Mutating a minibinder against a Thalassomonas STAS/SEC14 domain-containing protein

The target is a STAS/SEC14 domain-containing protein from Thalassomonas.

Target sequence: MKEMKKHGVVTLNWQANLLVLRAYGPFNEEGIEAIFHEAQQSVINRQLQSWNRLEILDDETLGSPAVLNRVKDLYTWFENNGCEHTALVVSNCVQIYVAEELLKSKAKIFRDLDAAKKWLSEQP

Starting binder: SSSSSSSSSVSSEERKALKRIVEKRFDDPEFREALRKKFGKKSVDKLKEEALEAADNDNPKKIAEAFMKILYGV

Co-folded model of the target and the binder:
């Protein structure tokens, strides 16, 4: 049987123009596709021209190279659809390397959630 | 002043956390079965040892590649 069960959970919560996205890994391809659709619909339904994102990763959040390619597509979609500033809260150095080197993320990376929230509150 | 950081080394505390992630992942029977299917008869214990050894690498890239292959490739 080749069909894979979905793995990975994301919660999405809006606080005015801030999308708070919490990721609970690990993710497979089926999981990331479901999240891609859900995140896009959430952004579309808000109809904001400009918004920010706080993305919080648990320590198991990661996926295969195929999953990461899809995450890169989602990040690009966010940037093209009004996401101005992203703070990424990471749990480990693997997530930092992946975000910076493999995904080439424009997110500002934090180890501390409160620092990330403060930084976001200081953006125009 | 630039404190300690001369290189992008992985701290002792972070290595322990990474190894804890390996241990937790390999405690999941569903994951163990998926590994067996992907890598054939290679023992799950051998793959776990490989992942733990990779967590000792000084290069975060090599740690990430091993984790993606072994822990997150299924």
């Amino acid at each position: 049987m080749k069909e894979m069960k979905k793995h990975g959970v994301v919660t999405l919560n809006w606080q005015a123009n801030l999308l708070v996205l919490r990721a609970y890994g690990p993710f497979n391809e089926e999981g990331i596709e479901a999240i891609f659709h859900e995140a896009q619909q959430s952004v579309i339904n808000r109809q904001l021209q400009s918004w920010n994102r706080l993305e919080i990763l648990d320590d198991e959040t990661l996926g295969s190279p195929a999953v990461l390619n899809r995450v890169k597509d989602l990040y690009t979609w966010f940037e093209n659809n009004g996401c101005e500033h992203t703070a990424l809260v990471v749990s480990n150095c693997v997530q930092i390397y992946v975000a910076e080197e493999l995904l080439k993320s424009k997110a500002k990376i934090f180890r501390d959630l409160d620092a990330a929230k403060k930084w976001l509150s200081e953006q125009p | 002043s630039s404190s300690s950081s001369s290189s992008s080394s992985v701290s002792s505390e972070e290595r322990k956390a990474l190894k804890r992630i390996v241990e937790k992942r390999f405690d999941d029977p569903e994951f163990r079965e998926a590994l067996r299917k992907k890598f054939g008869k290679k023992s799950v214990d051998k793959l776990k040892e490989e992942a733990l050894e990779a967590a000792d690498n000084d290069n975060p890239k090599k740690i990430a590649e091993a984790f993606m292959k072994i822990l997150y490739g299924v």

Every structure and binding effect described here was predicted by computation, not measured.

1. The first mutant was R25M/A64R. Binder Arg25 had rested on target Pro26, and binder Ala64 on target Val94 and Tyr97. Predicted binding was much weaker. The pose shifted, with Met25 against target Leu62 and Gly63. Arg64 paired with target Glu100 but left Val94, and binder Glu30 came near the like-charged target Glu29. A long, charged side chain may have suited the hydrophobic surface at Val94 poorly.

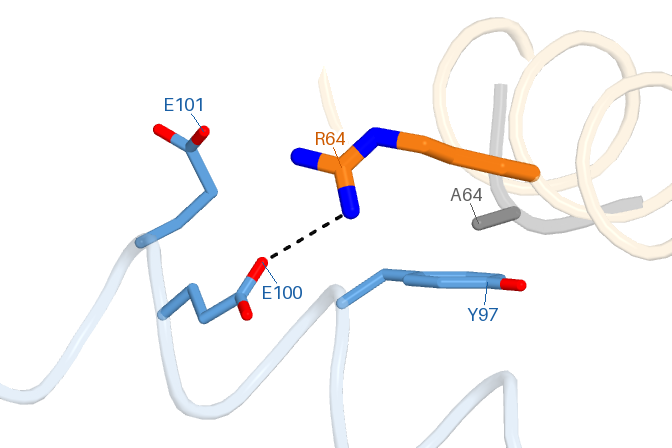
A64R by target Tyr97, Glu100 and Glu101, with the old side chain gray (overlaid on the new pose), the new one orange and target residues blue. The close-ups each come from a single predicted structure, whose polar contacts are dashed; some don't hold up in repeat predictions, and the text doesn't count them.

2. K24E/K61Q changed two binder lysines: Lys24, salt-bridged to target Glu60, and Lys61, lying against target Tyr97. The modelled interaction got weaker. Gln61 kept the tyrosine contact, but Glu24 put a negative charge beside Glu60, and binder Ile21 lost target Asp59. Trading attraction for repulsion at this acidic loop was the likeliest cause.

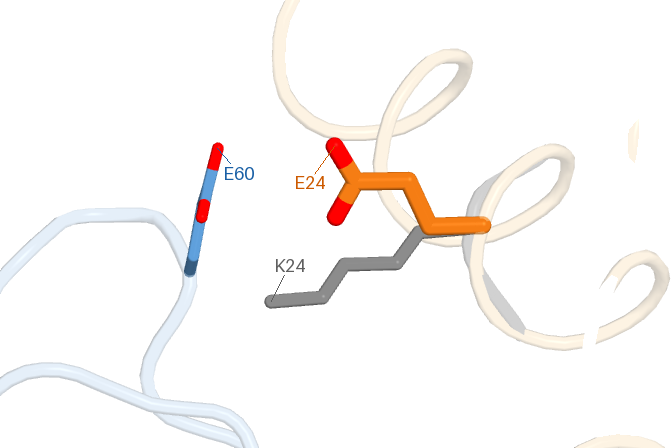
K24E next to target Glu60, with the old binder overlaid on the new pose.

3. In F67L/Y72L, leucines replaced Phe67, which touched target Val94, and Tyr72, which covered target Pro26, Leu62 and Gly63 and made a backbone hydrogen bond to Ser64. This mutant was predicted to bind far worse. Leu67 only grazed Val94, while Leu72 stayed on the target loop without the Pro26 contact or the hydrogen bond. Either ring might have been needed for packing.

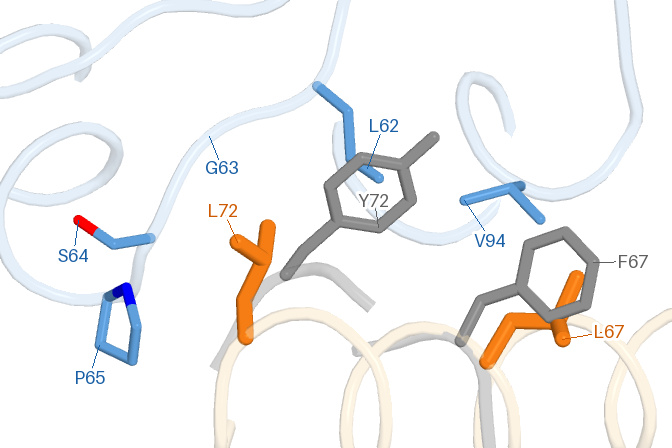
Y72L and F67L with target Leu62 to Pro65 and Val94, the old binder overlaid on the new pose.

4. Next came E14D/G73N. Binder Glu14 lay on target Asn92 and Cys93, hydrogen-bonded to the Cys93 backbone and paired with Arg111; Gly73 had no lasting contact. Predicted binding improved, and this mutant became the incumbent. Asp14 kept the packing and salt bridge, though not the hydrogen bond in this model, and Asn73 stayed off the target. A shorter acid may be easier to hold in place, but the contacts did not explain the gain.

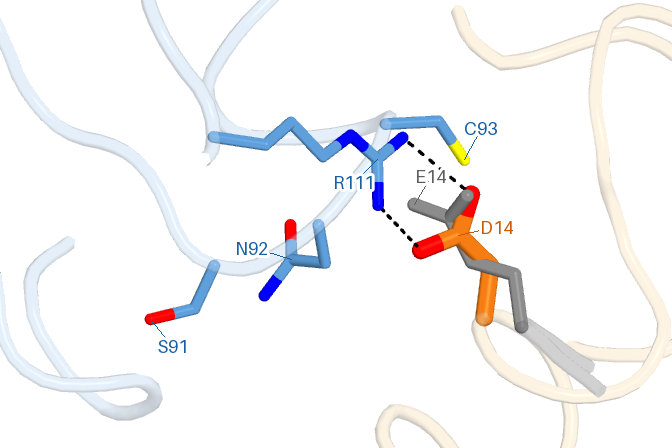
E14D among target Ser91, Asn92, Cys93 and Arg111.

5. S9T/E30D altered Ser9, which brushed target Cys93, and Glu30, then salt-bridged to target Lys5. Predicted binding was essentially unchanged, so the incumbent stayed. Thr9 brushed Cys93 just as lightly, and Asp30 lost the bridge, which evidently contributed little.

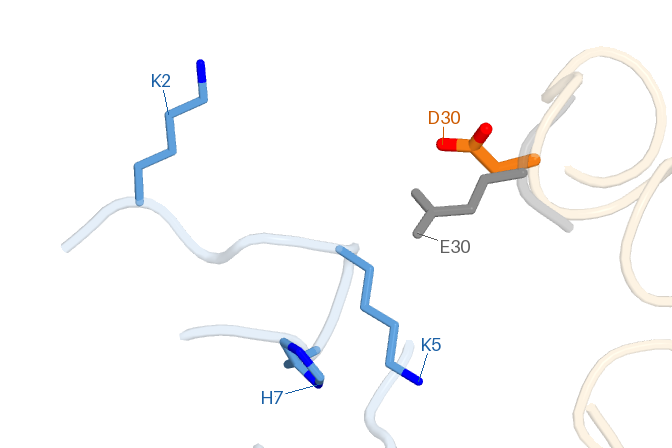
E30D near target Lys2, Lys5 and His7.

6. V10I/D14P involved two binder residues that touched target Cys93, with Asp14 also engaging Asn92 and Arg111. The modelled interaction got much weaker. Neither new residue held a contact, and binder Ile21 came off target Asp59. Proline has no charge to offer Arg111 and may have disturbed the first helix, although the bulkier Ile10 could have contributed.

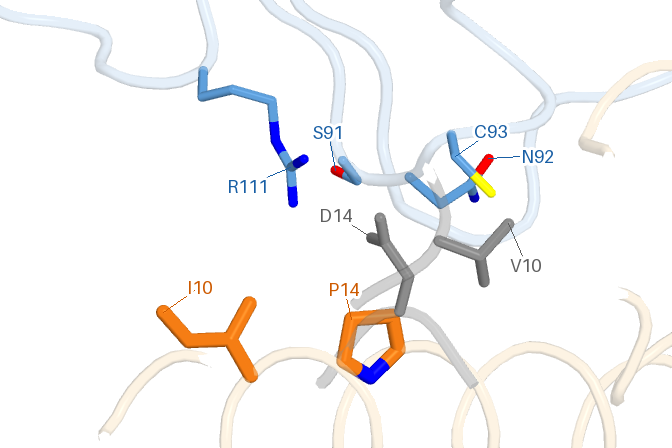
D14P and V10I opposite target Ser91, Asn92, Cys93 and Arg111.

7. E30S/K61E replaced the binder's partners for target Lys5 and Tyr97, respectively. There was no real change in predicted binding, and the incumbent was kept. Ser30 made no steady contact, again suggesting that the Lys5 bridge was dispensable. Glu61 still lay against Tyr97, so that contact probably relied more on the side chain's methylenes than on its charge.

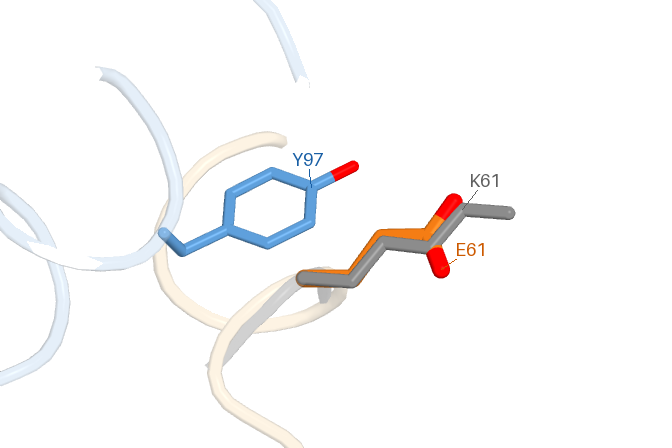
K61E beside target Tyr97.

8. E30R/F67V/M68Y/Y72F changed four residues at once. In the incumbent, Glu30 paired with target Lys5, Phe67 grazed Leu62, Met68 sat on Pro65 and Leu102, and Tyr72 covered Pro26, Leu62 and Gly63 with its backbone bond to Ser64. Predicted binding was greatly reduced, and no reliable pose emerged. A rigid tyrosine may not fit where flexible methionine did, or Arg30 may have repelled Lys5, but neither idea could be checked.

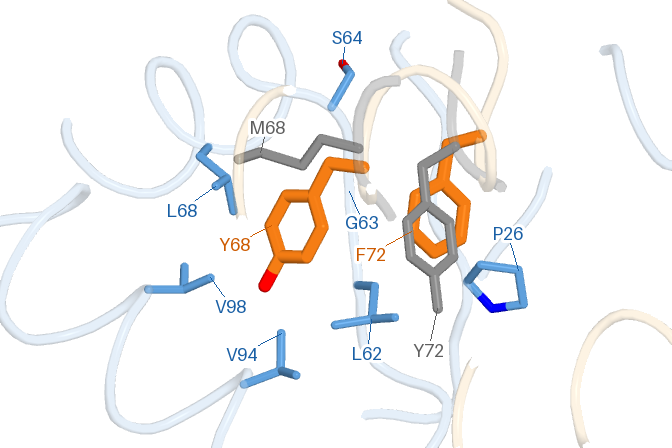
M68Y and Y72F with target Pro26, Leu62, Gly63, Ser64, Leu68, Val94 and Val98.

9. L18I/R25K made conservative swaps in the binder's first helix, where Leu18 touched target Asn92 and Val94 and Arg25 touched Pro26. The mutant was predicted to bind worse. Ile18 retained only Val94, and Lys25 lost Pro26. Side-chain shape and reach apparently mattered at one or both positions, beyond hydrophobicity or charge.

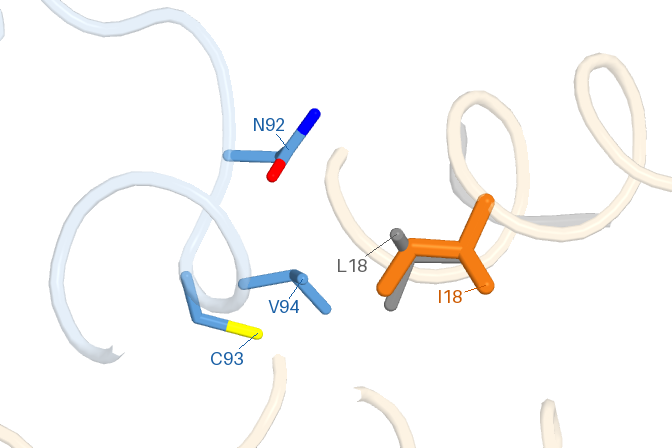
L18I facing target Asn92, Cys93 and Val94.

10. In K61D/V74A, the residues replaced were Lys61, on target Tyr97, and the terminal Val74, in glancing contact with target Asn28. Predicted binding was far weaker. Asp61 still touched Tyr97, and Ala74 had no stable contact, which hardly accounted for so large a drop. Since glutamate had been tolerated at 61, aspartate's shortness or poor helix propensity was a better suspect than its charge.

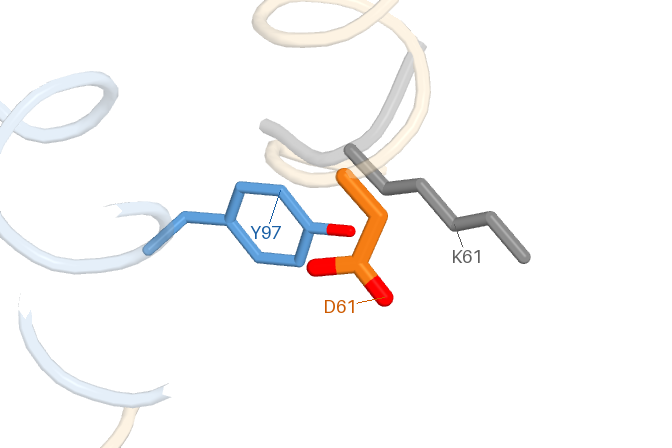
K61D against target Tyr97.

11. S8I/P60V changed Ser8, a binder loop residue with no settled contact, and Pro60, which touched target Cys93 from the fourth helix. The modelled interaction got stronger, making this the new incumbent. Ile8 lay on target Cys93, Ile96 and Tyr97, and Val60 reached Cys93, Val94 and Tyr97. Both probably helped to bury the hydrophobic surface of this target helix, though their shares could not be separated.

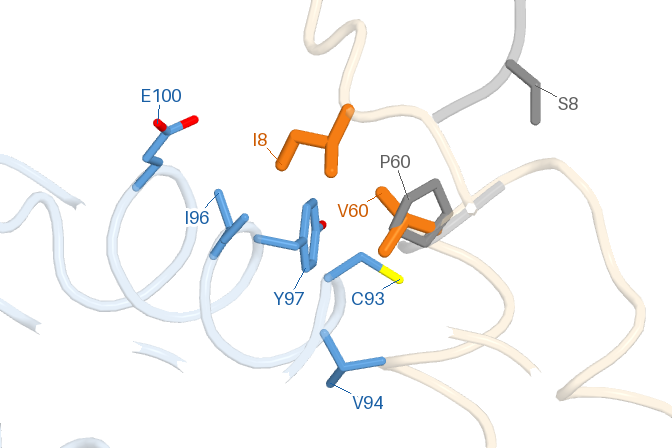
P60V and S8I around target Cys93, Val94, Ile96, Tyr97 and Glu100.

12. S6Y/I8L/E33K/Y72A combined two residues without steady contacts, Ser6 and Glu33, with Ile8, on target Cys93, Ile96 and Tyr97, and Tyr72, on Pro26, Leu62 and Gly63. Predicted binding stayed about the same, and the mutations were not kept. Tyr6 skimmed target Glu100, Leu8 skimmed Ile96, and Lys33 remained free. Ala72 still touched Leu62 and Gly63, and binder Met68 gained Leu62. Unless these changes offset one another, the ring at 72 was not essential, which pointed toward Phe67 in mutant 3.

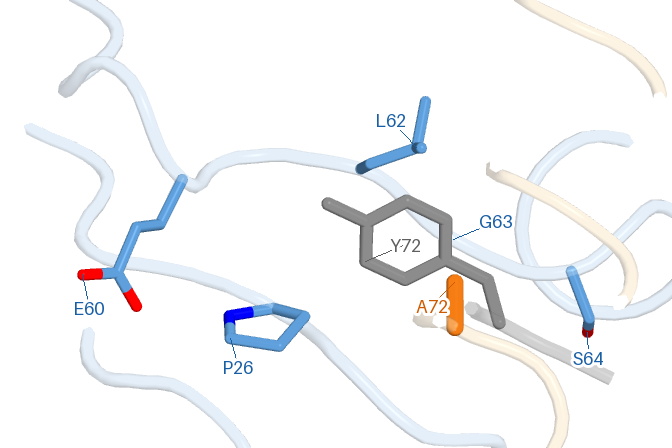
Y72A with target Pro26, Glu60, Leu62, Gly63 and Ser64.

13. With S9I/I21V, the changes fell on Ser9, at the edge of target Cys93, and Ile21, against target Asp59. Predicted binding was effectively unchanged, leaving the incumbent in place. Ile9 and Val21 made the same contacts as before, while binder Lys24 switched its salt bridge from target Glu60 to Asp59. Either acid seemed an adequate partner.

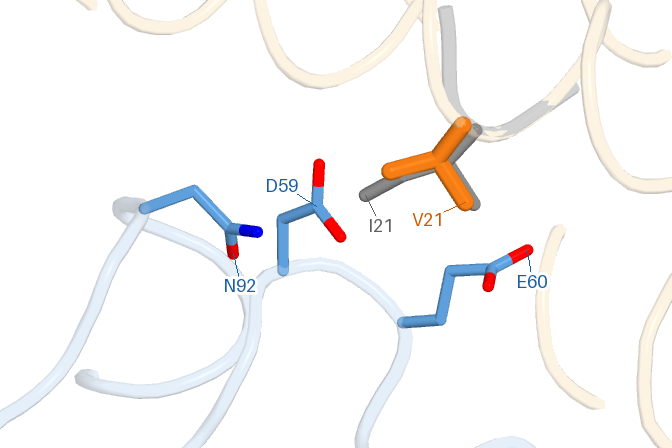
I21V near target Asp59, Glu60 and Asn92.

14. R20K/L35V/D45E/A64F followed. Binder Arg20 had paired with target Asp59, Leu35 and Asp45 had no steady target contacts, and Ala64 now touched only Tyr97. This mutant was predicted to bind better and took over as the incumbent. Lys20 gave up the salt bridge, and Val35 and Glu45 stayed clear of the target. Phe64 spread across target Leu68, Val94, Tyr97 and Val98, while binder Met68 moved from Leu102 onto Leu62, Gly63 and Ser64. Filling a hydrophobic patch that alanine had left open was the most plausible source of the gain.

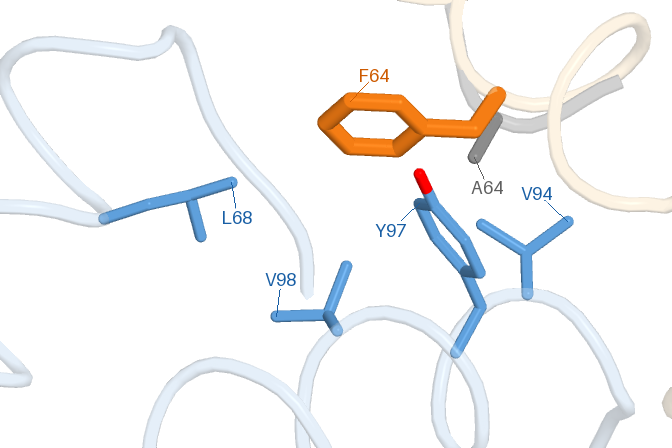
A64F amid target Leu68, Val94, Tyr97 and Val98.

15. D14N/K61R altered Asp14, which in this incumbent bonded to the target's Cys93 backbone and paired with Arg111, and Lys61, still on Tyr97. Predicted binding was reduced. Asn14 kept the backbone bond but offered Arg111 a neutral hydrogen bond in place of the salt bridge; Arg61 stayed on Tyr97. The lost charge was the likelier cause.

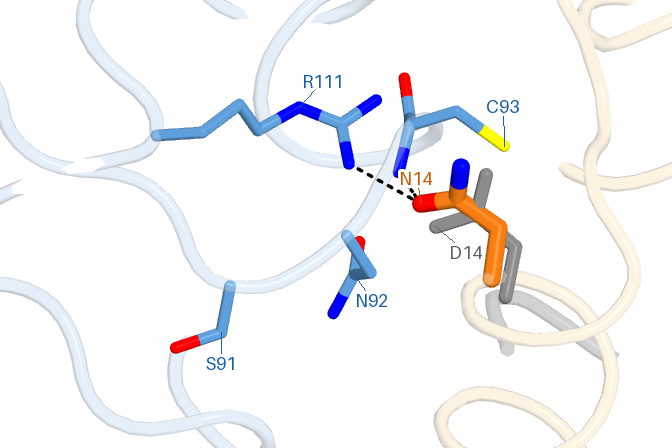
D14N with target Ser91, Asn92, Cys93 and Arg111.

16. I8S/F64A restored the starting residues in place of Ile8, on target Ile96 and Tyr97, and Phe64, on Leu68, Val94, Tyr97 and Val98. The modelled interaction got weaker. Ser8 had no stable contact, Ala64 reached only Tyr97, and binder Met68 withdrew from target Leu62, Gly63 and Ser64. This supported the value of hydrophobic coverage here without isolating either position.

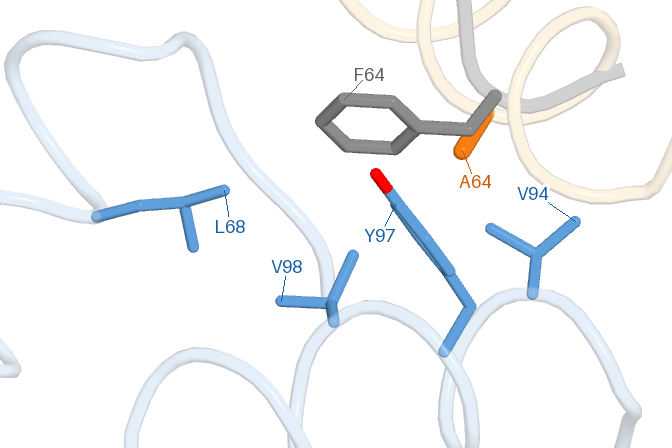
F64A facing target Leu68, Val94, Tyr97 and Val98.

17. I8V/R25I/I63P/Y72F replaced Ile8, on target Ile96 and Tyr97; Arg25, just reaching Pro26; Ile63, on Val94; and Tyr72, on Leu62, Gly63 and Ser64. Predicted binding was much weaker, and the binder could not be placed with confidence. Proline at 63 may have distorted the helix carrying Val60, Phe64 and Met68, though the other mutations could not be cleared.

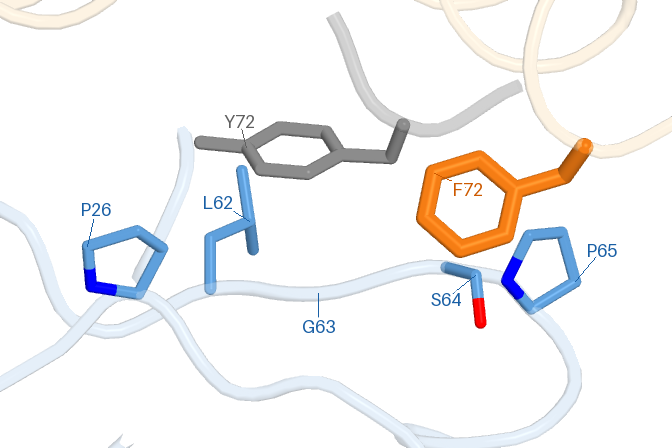
Y72F overlaid on the earlier design's pose, with target Pro26 and Leu62 to Pro65.

18. S9I/N59D changed two binder loop residues, Ser9, which brushed target Cys93, and Asn59, which had no lasting contact. Predicted binding held about level, and the incumbent remained. Ile9 only grazed target Cys93 and Arg111, and the binder's new Asp59 stayed away from the target. Both positions seemed too peripheral to matter much.

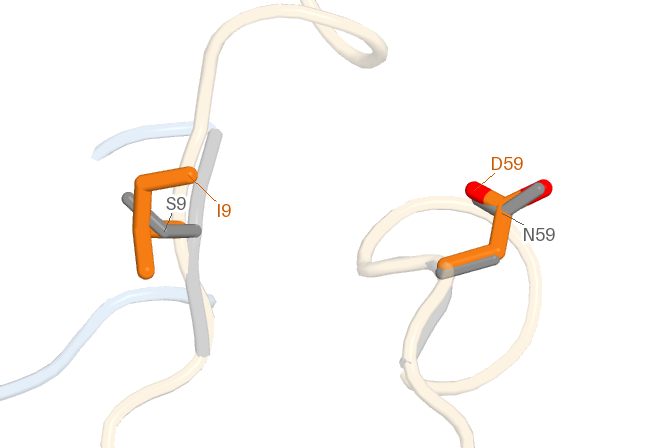
S9I and N59D, with no target residue close enough to be drawn.

The best design was mutant 14, carrying S8I/E14D/R20K/L35V/D45E/P60V/A64F/G73N relative to the start. It had a confidently modelled interface and was predicted to bind far better than the starting binder.

Final binder: SSSSSSSISVSSEDRKALKKIVEKRFDDPEFREAVRKKFGKKSVEKLKEEALEAADNDNVKKIFEAFMKILYNV

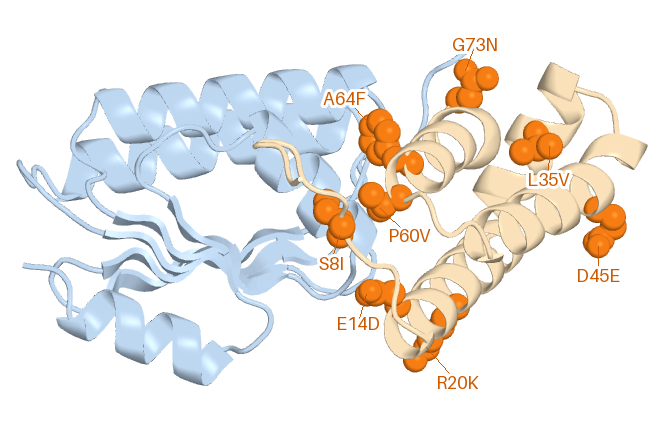
The final complex, with the target pale blue, the binder pale orange and side chains that differ from the start as orange spheres.

Above all, the predictions favor hydrophobic coverage of the target helix from Cys93 to Val98 and the adjacent Leu68. The binder supplied this with aliphatic residues at 8, 10, 18, 60 and 63 and a large aromatic at 64, while Met68 and Tyr72 lay along the target's Leu62 to Ser64 loop. Around that core, the models favor an acid at binder position 14, facing target Arg111, and a positive residue at 24, facing target Asp59 and Glu60. Position 61 appeared to accept a long side chain of either charge against Tyr97, and positions 9 and 30 tolerated substitutions.

The predictions argue against proline at 14 or 63, arginine at 64, an acid at 24, aspartate at 61, and replacing Arg25 or shrinking Phe67. Each of these was tried only alongside other mutations, so the individual warnings remain inferences.